# Side-chain swaps in a nanobody against an AsnC family transcriptional regulator

How do you grip a surface that mixes charged and polar side chains with only modest hydrophobic ones? Polar groups are already well served by water, and small nonpolar groups offer little area to bury. That was the problem at this site on an AsnC family transcriptional regulator from Alphaproteobacteria, a patch made of helix, strands and loops.

Target sequence: MDPTNRRLLELLSENSRQSATALGKTLGLSRTAVQDRIAKLEYSGVIAGYTAVLNVQEEDIEALISVEILGRPCLPVLKSLKGLQGVIKVLSLAGAVDAVVWVKVPSTKALTQLVDKIAEDQRIGAVQSQVILNDL

Starting nanobody: QVQLVESGGGLVQAGGSLRLSCTASGRTSNIYKMAWFRQAPGKEREFLATVSWSSGDTYYMDSVKGRFTISRDKGKNTVYLQMDSLKPEDTAVYYCTARSKTHNYYSYWGQGTQVTVSS

Structure prediction before any mutation:
């Protein structure tokens, strides 16, 4: 990846709503040159998409749910976990714990319901949840 | 506290059948599923089959599907493993496990029963 595209990606990661003109001033490029570079990066899949970062209230509860998966392969079970409401991310792990599921739910009741739903899956063995107290 | 006692192991000729039983005692009211594992000498413990306590729904590993059948009797707090078409490769210590849920999730294991399949 050339250095100019690397720098462009850094700037977009910081603020993707900058105009192509503003990005060009920083990079020493014309507006059209920046637009062309962004289009190529999007087409190639280097830029996979854009999202909004929200400043939401801390009423939601976040937790990590450790999961043992019975048998192999793990991937179908991991995909089913990823599809559950409240699941932000599923991390496949080496070792005794096969996956950690990061969840964000509106209440302790909702957390309990989600953990119980995970534990009911016949392909899942041991389940342990830990509420996240702080994100530093 | 849940205690699990396996029984029904023994020596059997290849092609034969055995029925294992595992009876749960103690604080059993919160058991929600039970399972069978086995461990052959020098090998890691292997999951075989599980049964949901309330629904009776089952799940099997491919290596035993069609040969082994897990079932439960809620009135006796007992899970069974019917093992048919036994092979020398099925020789192992067979373990029963139970999962319970109160405020937390707990797992309990029996001490195991030996199954030996001779040719």
């Amino acid at each position: 990846m050339d250095p100019t595209n690397r720098r462009l990606l850094e700037l977009l990661s910081e603020n993707s709503r900058q105009s192509a003109t503003a990005l060009g001033k920083t990079l020493g490029l014309s507006r059209t040159a920046v637009q062309d570079r962004i289009a190529k990066l999007e087409y190639s899949g280097v830029i996979a998409g854009y999202t909004a970062v929200l400043n939401v209230q801390e009423e939601d509860i976040e937790a990590l749910i450790s999961v043992e998966i019975l048998g192999r392969p793990c991937l179908p079970v991991l995909k089913s976990l990823k599809g559950l409401q409240g699941v932000i991310k599923v991390l496949s792990l080496a070792g005794a714990v096969d996956a950690v599921v990061w969840v964000k739910v509106p209440s302790t009741k909702a957390l309990t319901q989600l953990v119980d739903k995970i534990a009911e899956d016949q392909r899942i063995g041991a389940v342990q949840s830990q509420v996240i107290l702080n994100d530093l | 506290q849940v205690q699990l006692v396996e029984s029904g192991g023994g020596l059997v000729q290849a092609g034969g059948s055995l029925r294992l039983s595992c009876t749960a005692s103690g604080r059993t009211s919160n058991i929600y599923k039970m399972a069978w594992f086995r461990q052959a000498p020098g090998k890691e413990r292997e999951f075989l089959a599980t049964v949901s306590w309330s629904s009776g729904d089952t799940y099997y590993m491919d290596s035993v599907k069609g040969r082994f059948t897990i079932s439960r009797d809620k009135g006796k707090n007992t899970v069974y493993l019917q093992m048919d078409s036994l092979k020398p490769e099925d020789t192992a210590v067979y373990y029963c496990t139970a999962r319970s849920k109160t405020h937390n999730y707990y797992s309990y294991w029996g001490q195991g029963t030996q199954v030996t399949v001779s040719s």

All structures and outcomes here were computed, and none was measured in the lab. Each round made one or more swaps in the parent, meaning the best design up to that point. Residues are numbered sequentially along each chain, without an antibody numbering scheme.

## CDR3 against the target's helix and strands

Round 1 tried Y105→R in CDR3. The tyrosine had rested against V115 and A119 on the target's helix and hydrogen-bonded to D116. Here's what the swap did to this binder: it sharply lowered predicted affinity.

The variant could not be placed reliably on the target, so there were no new contacts to read. Presumably the starting design depended on that ring lying against the helix. It remained the parent.

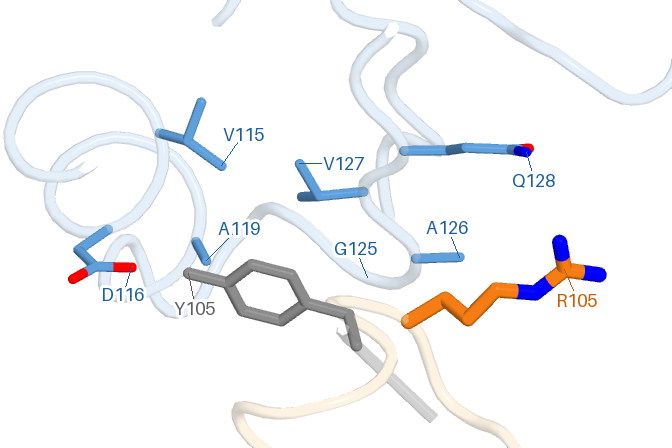
Y105→R, with the variant overlaid on the earlier pose, showing the old side chain in gray, the new one in orange and target residues including V115, D116 and A119 in blue. Here and below, any dashes link polar atoms that lie close in one sampled model; the discussion ignores those that don't recur across predictions.

Round 2 tried R99→F, also in CDR3, replacing an arginine that formed a salt bridge with target E68 and lay against G125 and A126. The prediction for R99→F: a better binder, and the new parent.

The phenylalanine settled against target L70 and G125. In the binder's framework, F37 now reached target L70 and F47 reached G71, while binder T50 gained a hydrogen bond to the backbone of target Q122. Gathering aromatic rings around the leucine was probably worth more than a salt bridge competing with water.

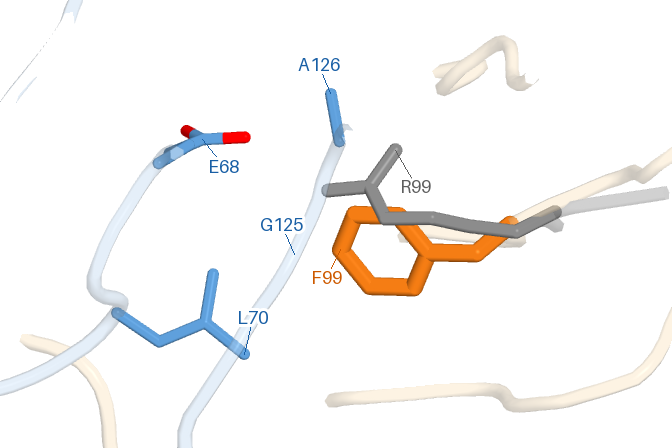
R99→F beside target E68, L70, G125 and A126.

Round 3 combined F99→R with T102→S. Binder F99 had covered target L70 and G125, whereas T102, further along CDR3, had no lasting contact. The computed binding outlook for the pair: likely negative, so the parent was kept.

R99 recovered the salt bridge to target E68 and touched G125, and S102 made no persistent contact either. Binder F47 lost target G71, and binder T50 lost its hydrogen bonds to Q122. Since this largely reversed round 2, position 99 was the likelier cause, though T102→S was never tested alone.

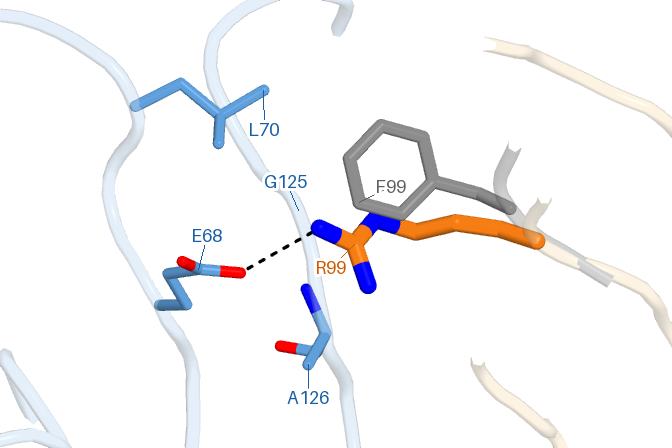
F99→R beside target E68, L70, G125 and A126.

## The CDRs around the target's L70 and Q122 loops

Round 4 tried Y59→D in CDR2, where the tyrosine had leaned on target loop residues Q122 and R123. As far as predicted binding went, the swap was strongly detrimental, and it was dropped.

D59 only grazed R123. Binder Y32 and K33 both lost contact with target A119, and binder T50 lost its bond to the Q122 backbone, although binder Y105 gained a main-chain hydrogen bond with target V127. In this parent, the broad ring seemed to help seat CDR1 and CDR2 in a way the short aspartate could not.

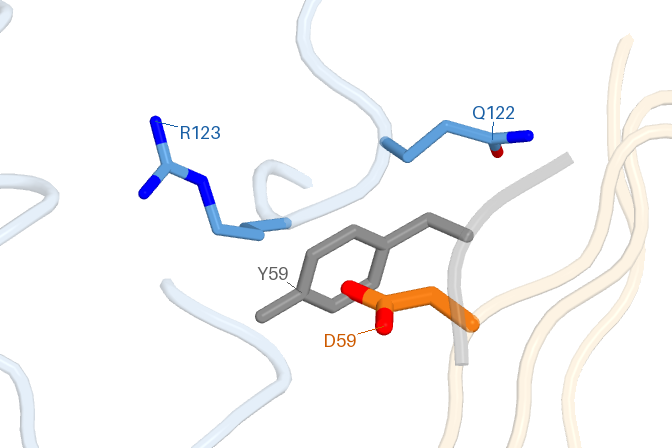
Y59→D next to target Q122 and R123.

Round 5 tried F99→S, putting a small polar group where the CDR3 ring had met target L70 and G125. Here the swap lowered modelled binding by a wide margin, and F99 stayed.

No trustworthy bound arrangement emerged. With both serine and arginine faring worse than phenylalanine, the simplest reading was that this position needed nonpolar bulk, and that removing the charge was not enough.

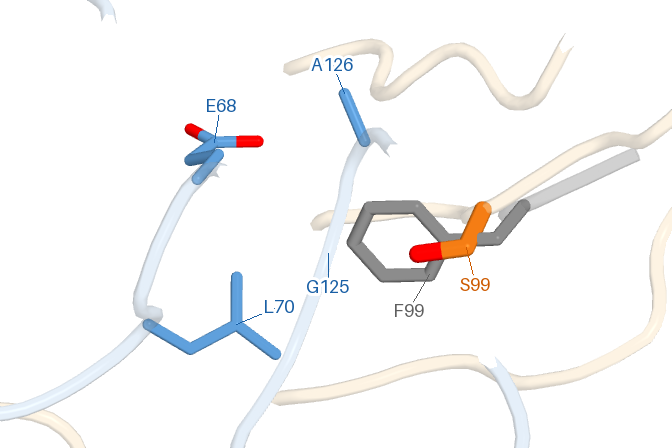
F99→S with target E68, L70, G125 and A126.

Round 6 tried Y59→R, again replacing the CDR2 ring that lay along target Q122 and R123. With Y59→R in place, the target was predicted to be engaged worse than by the parent, which was retained.

The arginine kept both contacts and added a hydrogen bond to the backbone of target L70, and binder Y105 bonded to the main chain of target V127. However, binder Y32 came away from target A119, and binder T50 lost its hydrogen bonds to Q122. The long side chain apparently replaced the local packing without preserving its neighbors' fit.

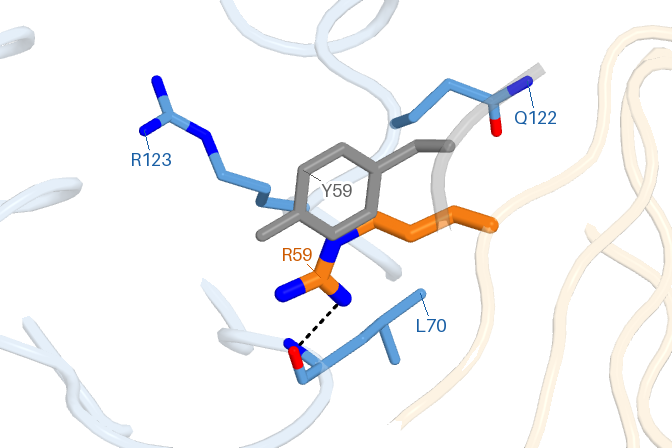
Y59→R near target L70, Q122 and R123.

Round 7 paired K33→A with Y59→D. The CDR1 lysine had donated hydrogen bonds to the target backbone at A119, D121 and I124, and the tyrosine had rested on Q122 and R123. Here's what the pair did: it cut predicted affinity severely, and neither swap was kept.

The variant had no dependable position on the target. Alanine cannot make the lysine's side-chain bonds, but Y59→D alone had already been very costly in this parent, so the alanine's share could not be judged.

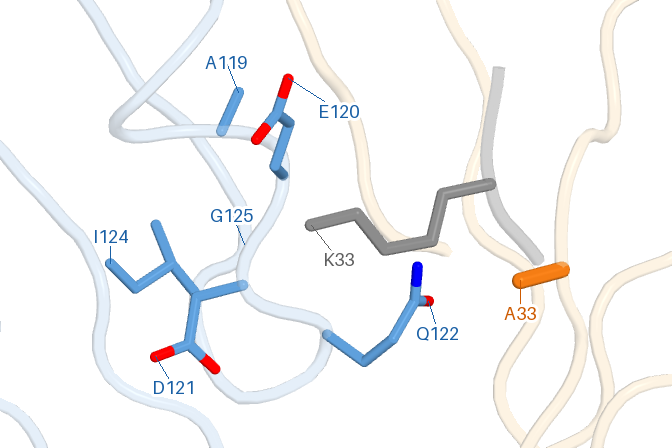
K33→A among target residues including A119, D121 and I124.

Round 8 tried K33→L by itself, exchanging the amine that bonded to the target's A119, D121 and I124 backbone for a hydrocarbon. The computed verdict on K33→L: a worse binder, so lysine stayed.

Leucine merely lay against target Q122. Elsewhere, binder Y32 and T50 gained hydrogen bonds to target G125 and Q122, respectively, and binder Y105 touched target A126. These evidently did not compensate. Backbone carbonyls where a helix runs out into a loop make a good home for a positively charged donor, which was probably why lysine suited the spot.

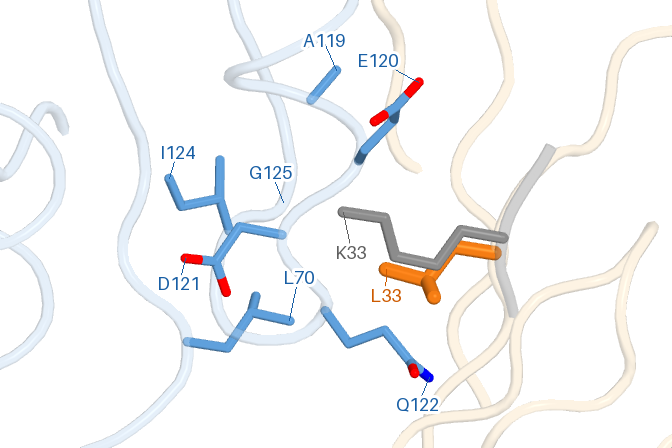
K33→L among target residues including A119, D121, Q122 and I124.

## Along the target's helix and the adjoining loop

Round 9 tried S52→H in CDR2, where the serine had only brushed target Q122. The modelled binding outlook: likely neutral, and the parent was unchanged.

Histidine reached E120 on the target's helix. Binder Y32 bonded to the backbone of target G125, and binder N104 picked up target Q128 and the S129 backbone. These extra contacts did not explain the flat result.

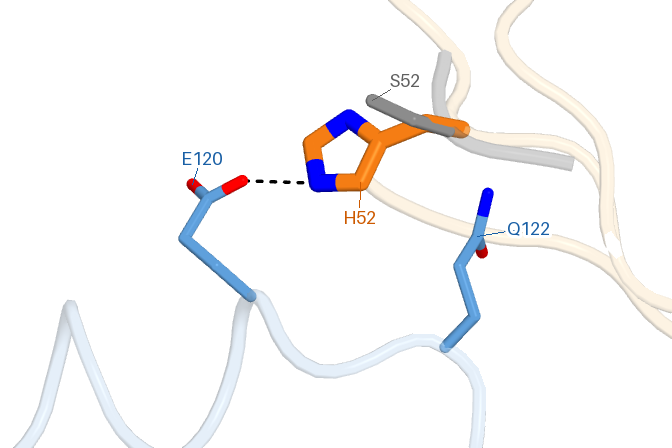
S52→H beside target E120 and Q122.

Round 10 tried Y105→R on the parent carrying F99. The tyrosine there touched target V115, A119 and V127 and hydrogen-bonded to D116. As far as binding the target went, the swap was predicted to be beneficial, and the variant became the parent.

The nanobody shifted, leaving R105 against target A126. Binder Y32 now hydrogen-bonded to target D116 and touched E120, and binder F99 reached A119. The contact of binder F47 with G71 was lost, as were the bonds from T50 to Q122.

The only sequence difference from round 1 was F99. Its ring plausibly supported another seating, in which other residues took over the helix contacts. The same swap could therefore go either way, depending on a single neighbor.

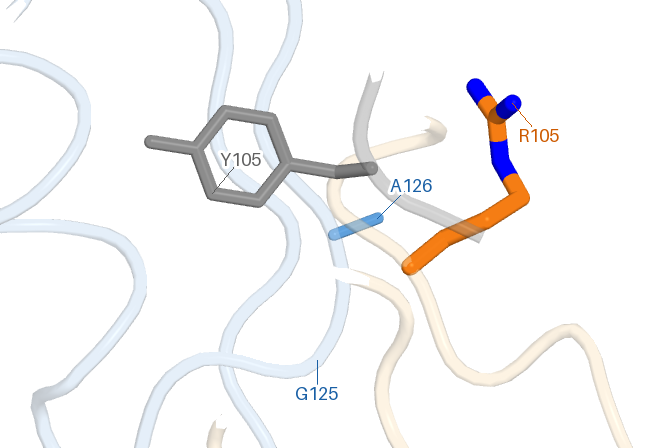
Y105→R near target G125 and A126, with the old binder overlaid on the new pose.

Round 11 combined Y32→K in CDR1 with T50→S in CDR2. The tyrosine had lain across target D116, A119 and E120, hydrogen-bonding to D116, and the threonine had rested on Q122. Here the pair raised predicted binding, and both swaps were carried forward.

K32 stayed against target A119 and E120 and formed a salt bridge with E120. S50 hydrogen-bonded to both the backbone and side chain of target Q122. Binder Y106 gained a main-chain bond with target G125, while binder F99 lost a contact with A126. A cation probably suited the acidic helix, and a smaller hydroxyl residue may have fitted the loop more easily, but the credit could not be divided.

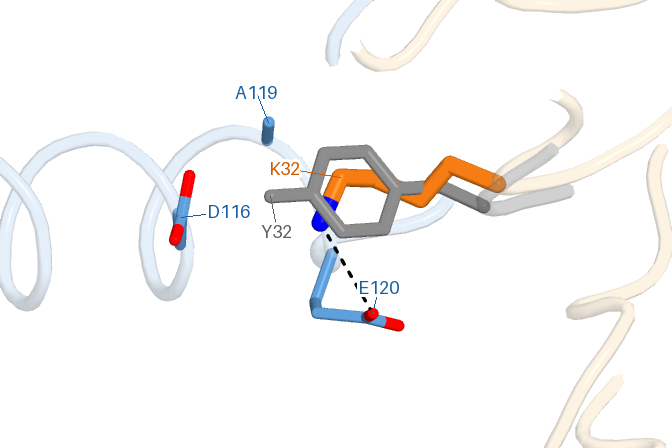
Y32→K against target D116, A119 and E120.

## The Q122 loop and the strand beyond it

Round 12 paired Y59→N with Y106→K. Binder Y59 had lain on target Q122 and R123, while Y106 in CDR3 had covered L70 and G125 and bonded to the G125 main chain. With both swaps in place, the target was expected to be engaged far worse than by the parent, and they were discarded.

No convincing complex was found. Stripping aromatic surface from both CDRs at once may have been too much, but neither swap was isolated.

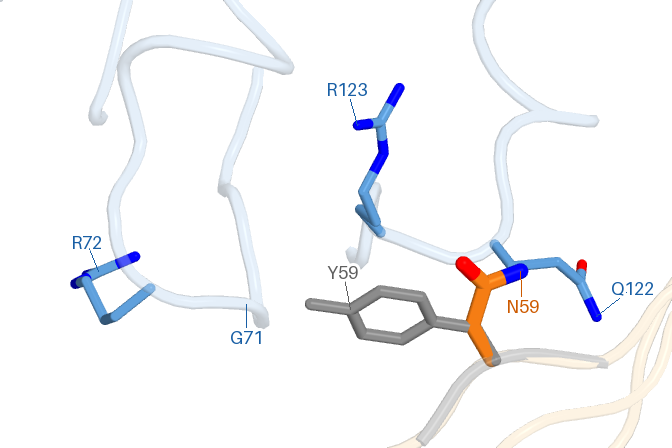
Y59→N near target G71, R72, Q122 and R123, with the variant overlaid on the earlier pose.

Round 13 tried D57→L in CDR2, where the aspartate had hydrogen-bonded to target Q122 through its own backbone. Here's what that did to the binder: it left predicted affinity about the same, and D57 was kept.

Leucine made the same bond, which likely explained the tolerance, since a main-chain contact need not depend on the side chain. A salt bridge that the parent had by then, between binder R105 and target E68, disappeared without evident cost.

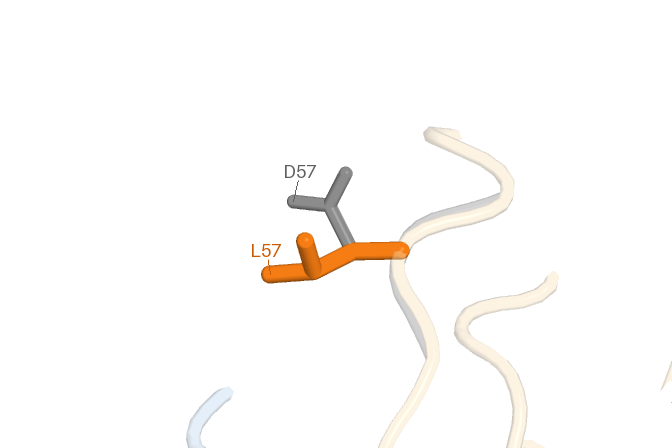
D57→L, with no target residue close enough to be drawn.

Round 14 combined Y59→Q with N104→Q. The tyrosine had contacted target Q122 and R123, and the CDR3 asparagine had sat against V127, pairing with it backbone to backbone. The prediction for these swaps: a much worse binder, so the parent stood.

Q59 kept the old contacts and bonded to the R123 backbone. Q104 held on to target V127, reached V115 and hydrogen-bonded to D116. The visible loss was the salt bridge from binder K32 to target E120, which hardly accounted for so large a drop. Neither swap could be singled out.

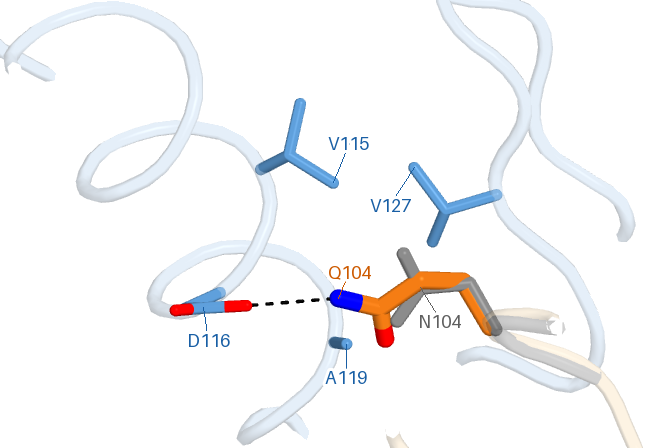
N104→Q with target V115, D116, A119 and V127.

Round 15 tried K33→R, replacing the CDR1 lysine that bonded to the target backbone at A119, D121 and I124. The predicted binding outlook: likely neutral, and the parent kept its lysine.

Arginine reproduced those bonds and also touched target Q122. Set beside the leucine result, this suggested that the position called for a long, positively charged donor, with either an amine or a guanidinium group serving.

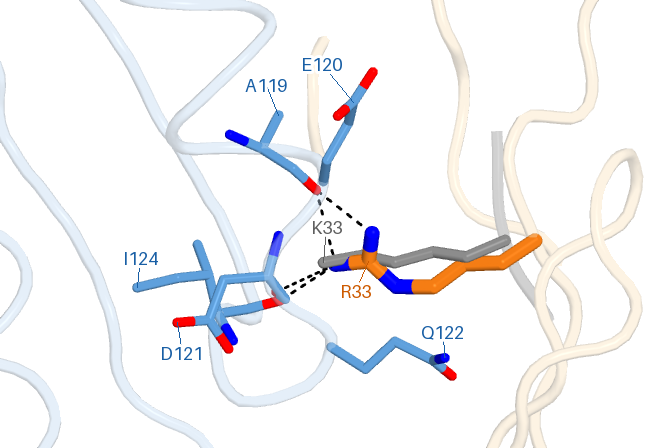
K33→R among target A119, E120, D121, Q122 and I124.

Round 16 tried Y59→D in the current parent, whose tyrosine still rested on target Q122 and R123. As far as computed binding went, the swap was neutral, and it was not adopted.

This time D59 stayed against both residues and formed a salt bridge with R123, which also bonded to the backbone of binder Y60. The swaps accepted since round 4 had perhaps positioned CDR2 so that a short acid could reach the arginine and offset the missing ring.

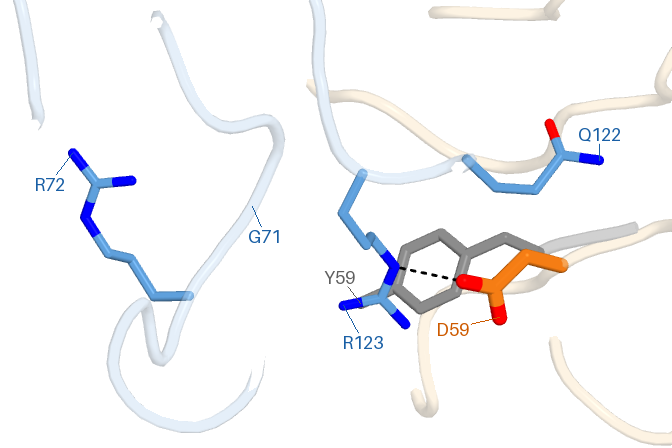
Y59→D near target G71, R72, Q122 and R123.

Round 17 tried S52→T in CDR2, where the serine made only glancing contact with target E120 and Q122. Here the swap kept predicted binding steady, and the parent was retained.

Threonine hydrogen-bonded to Q122, as did the backbone of binder Y59. As with histidine at this position, more contact brought no clear gain, possibly because it only replaced interactions with water.

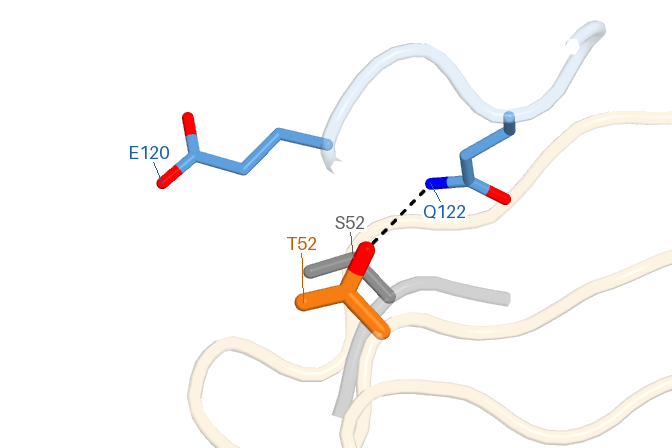
S52→T beside target E120 and Q122.

## The whole interface

The best design overall was the one from round 11, carrying Y32→K, T50→S, R99→F and Y105→R. It was predicted to bind far better than the starting nanobody, and its interface was modelled with confidence.

Final sequence: QVQLVESGGGLVQAGGSLRLSCTASGRTSNIKKMAWFRQAPGKEREFLASVSWSSGDTYYMDSVKGRFTISRDKGKNTVYLQMDSLKPEDTAVYYCTAFSKTHNRYSYWGQGTQVTVSS

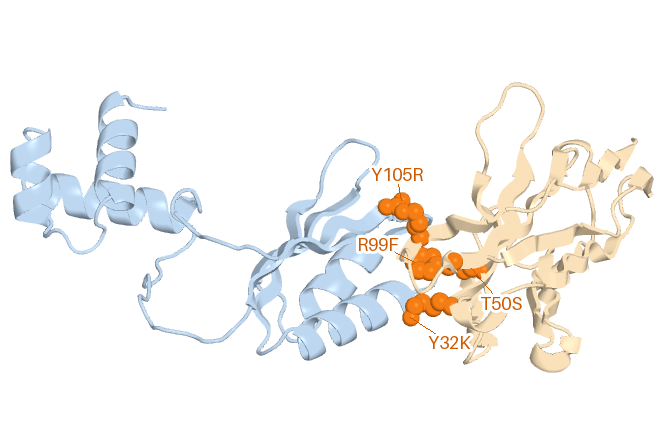
The whole final complex, with the target in pale blue, the binder in pale orange and the side chains that differ from the start as orange spheres.

The predictions favored aromatic cover for the target's nonpolar patches. Binder F99 finished against target A119 and G125, while binder F37, F47 and Y106 surrounded target L70. They also favored lysine or arginine at binder position 33, donating hydrogen bonds to the target backbone at the end of the helix.

Around that core, the preferred design met acids with cations: binder K32 faced target E120, and binder R105 faced target E68. R105 helped only with F99 present, and K32 was tested only alongside S50, the small hydroxyl residue that bonded to target Q122. Binder N104 and Y106 held the target's strand through main-chain bonds at V127 and G125. Tyrosine was the dependable choice at binder position 59, with aspartate matching it only in the later parent, while positions 52 and 57 tolerated the swaps tried.

The predictions argued against serine or arginine at binder position 99, a nonpolar residue at 33, and replacing the rings at 59 and 106 together. For this target, they favored keeping the aromatic cluster and the cation at 33, then judging each surrounding swap in the parent that would carry it.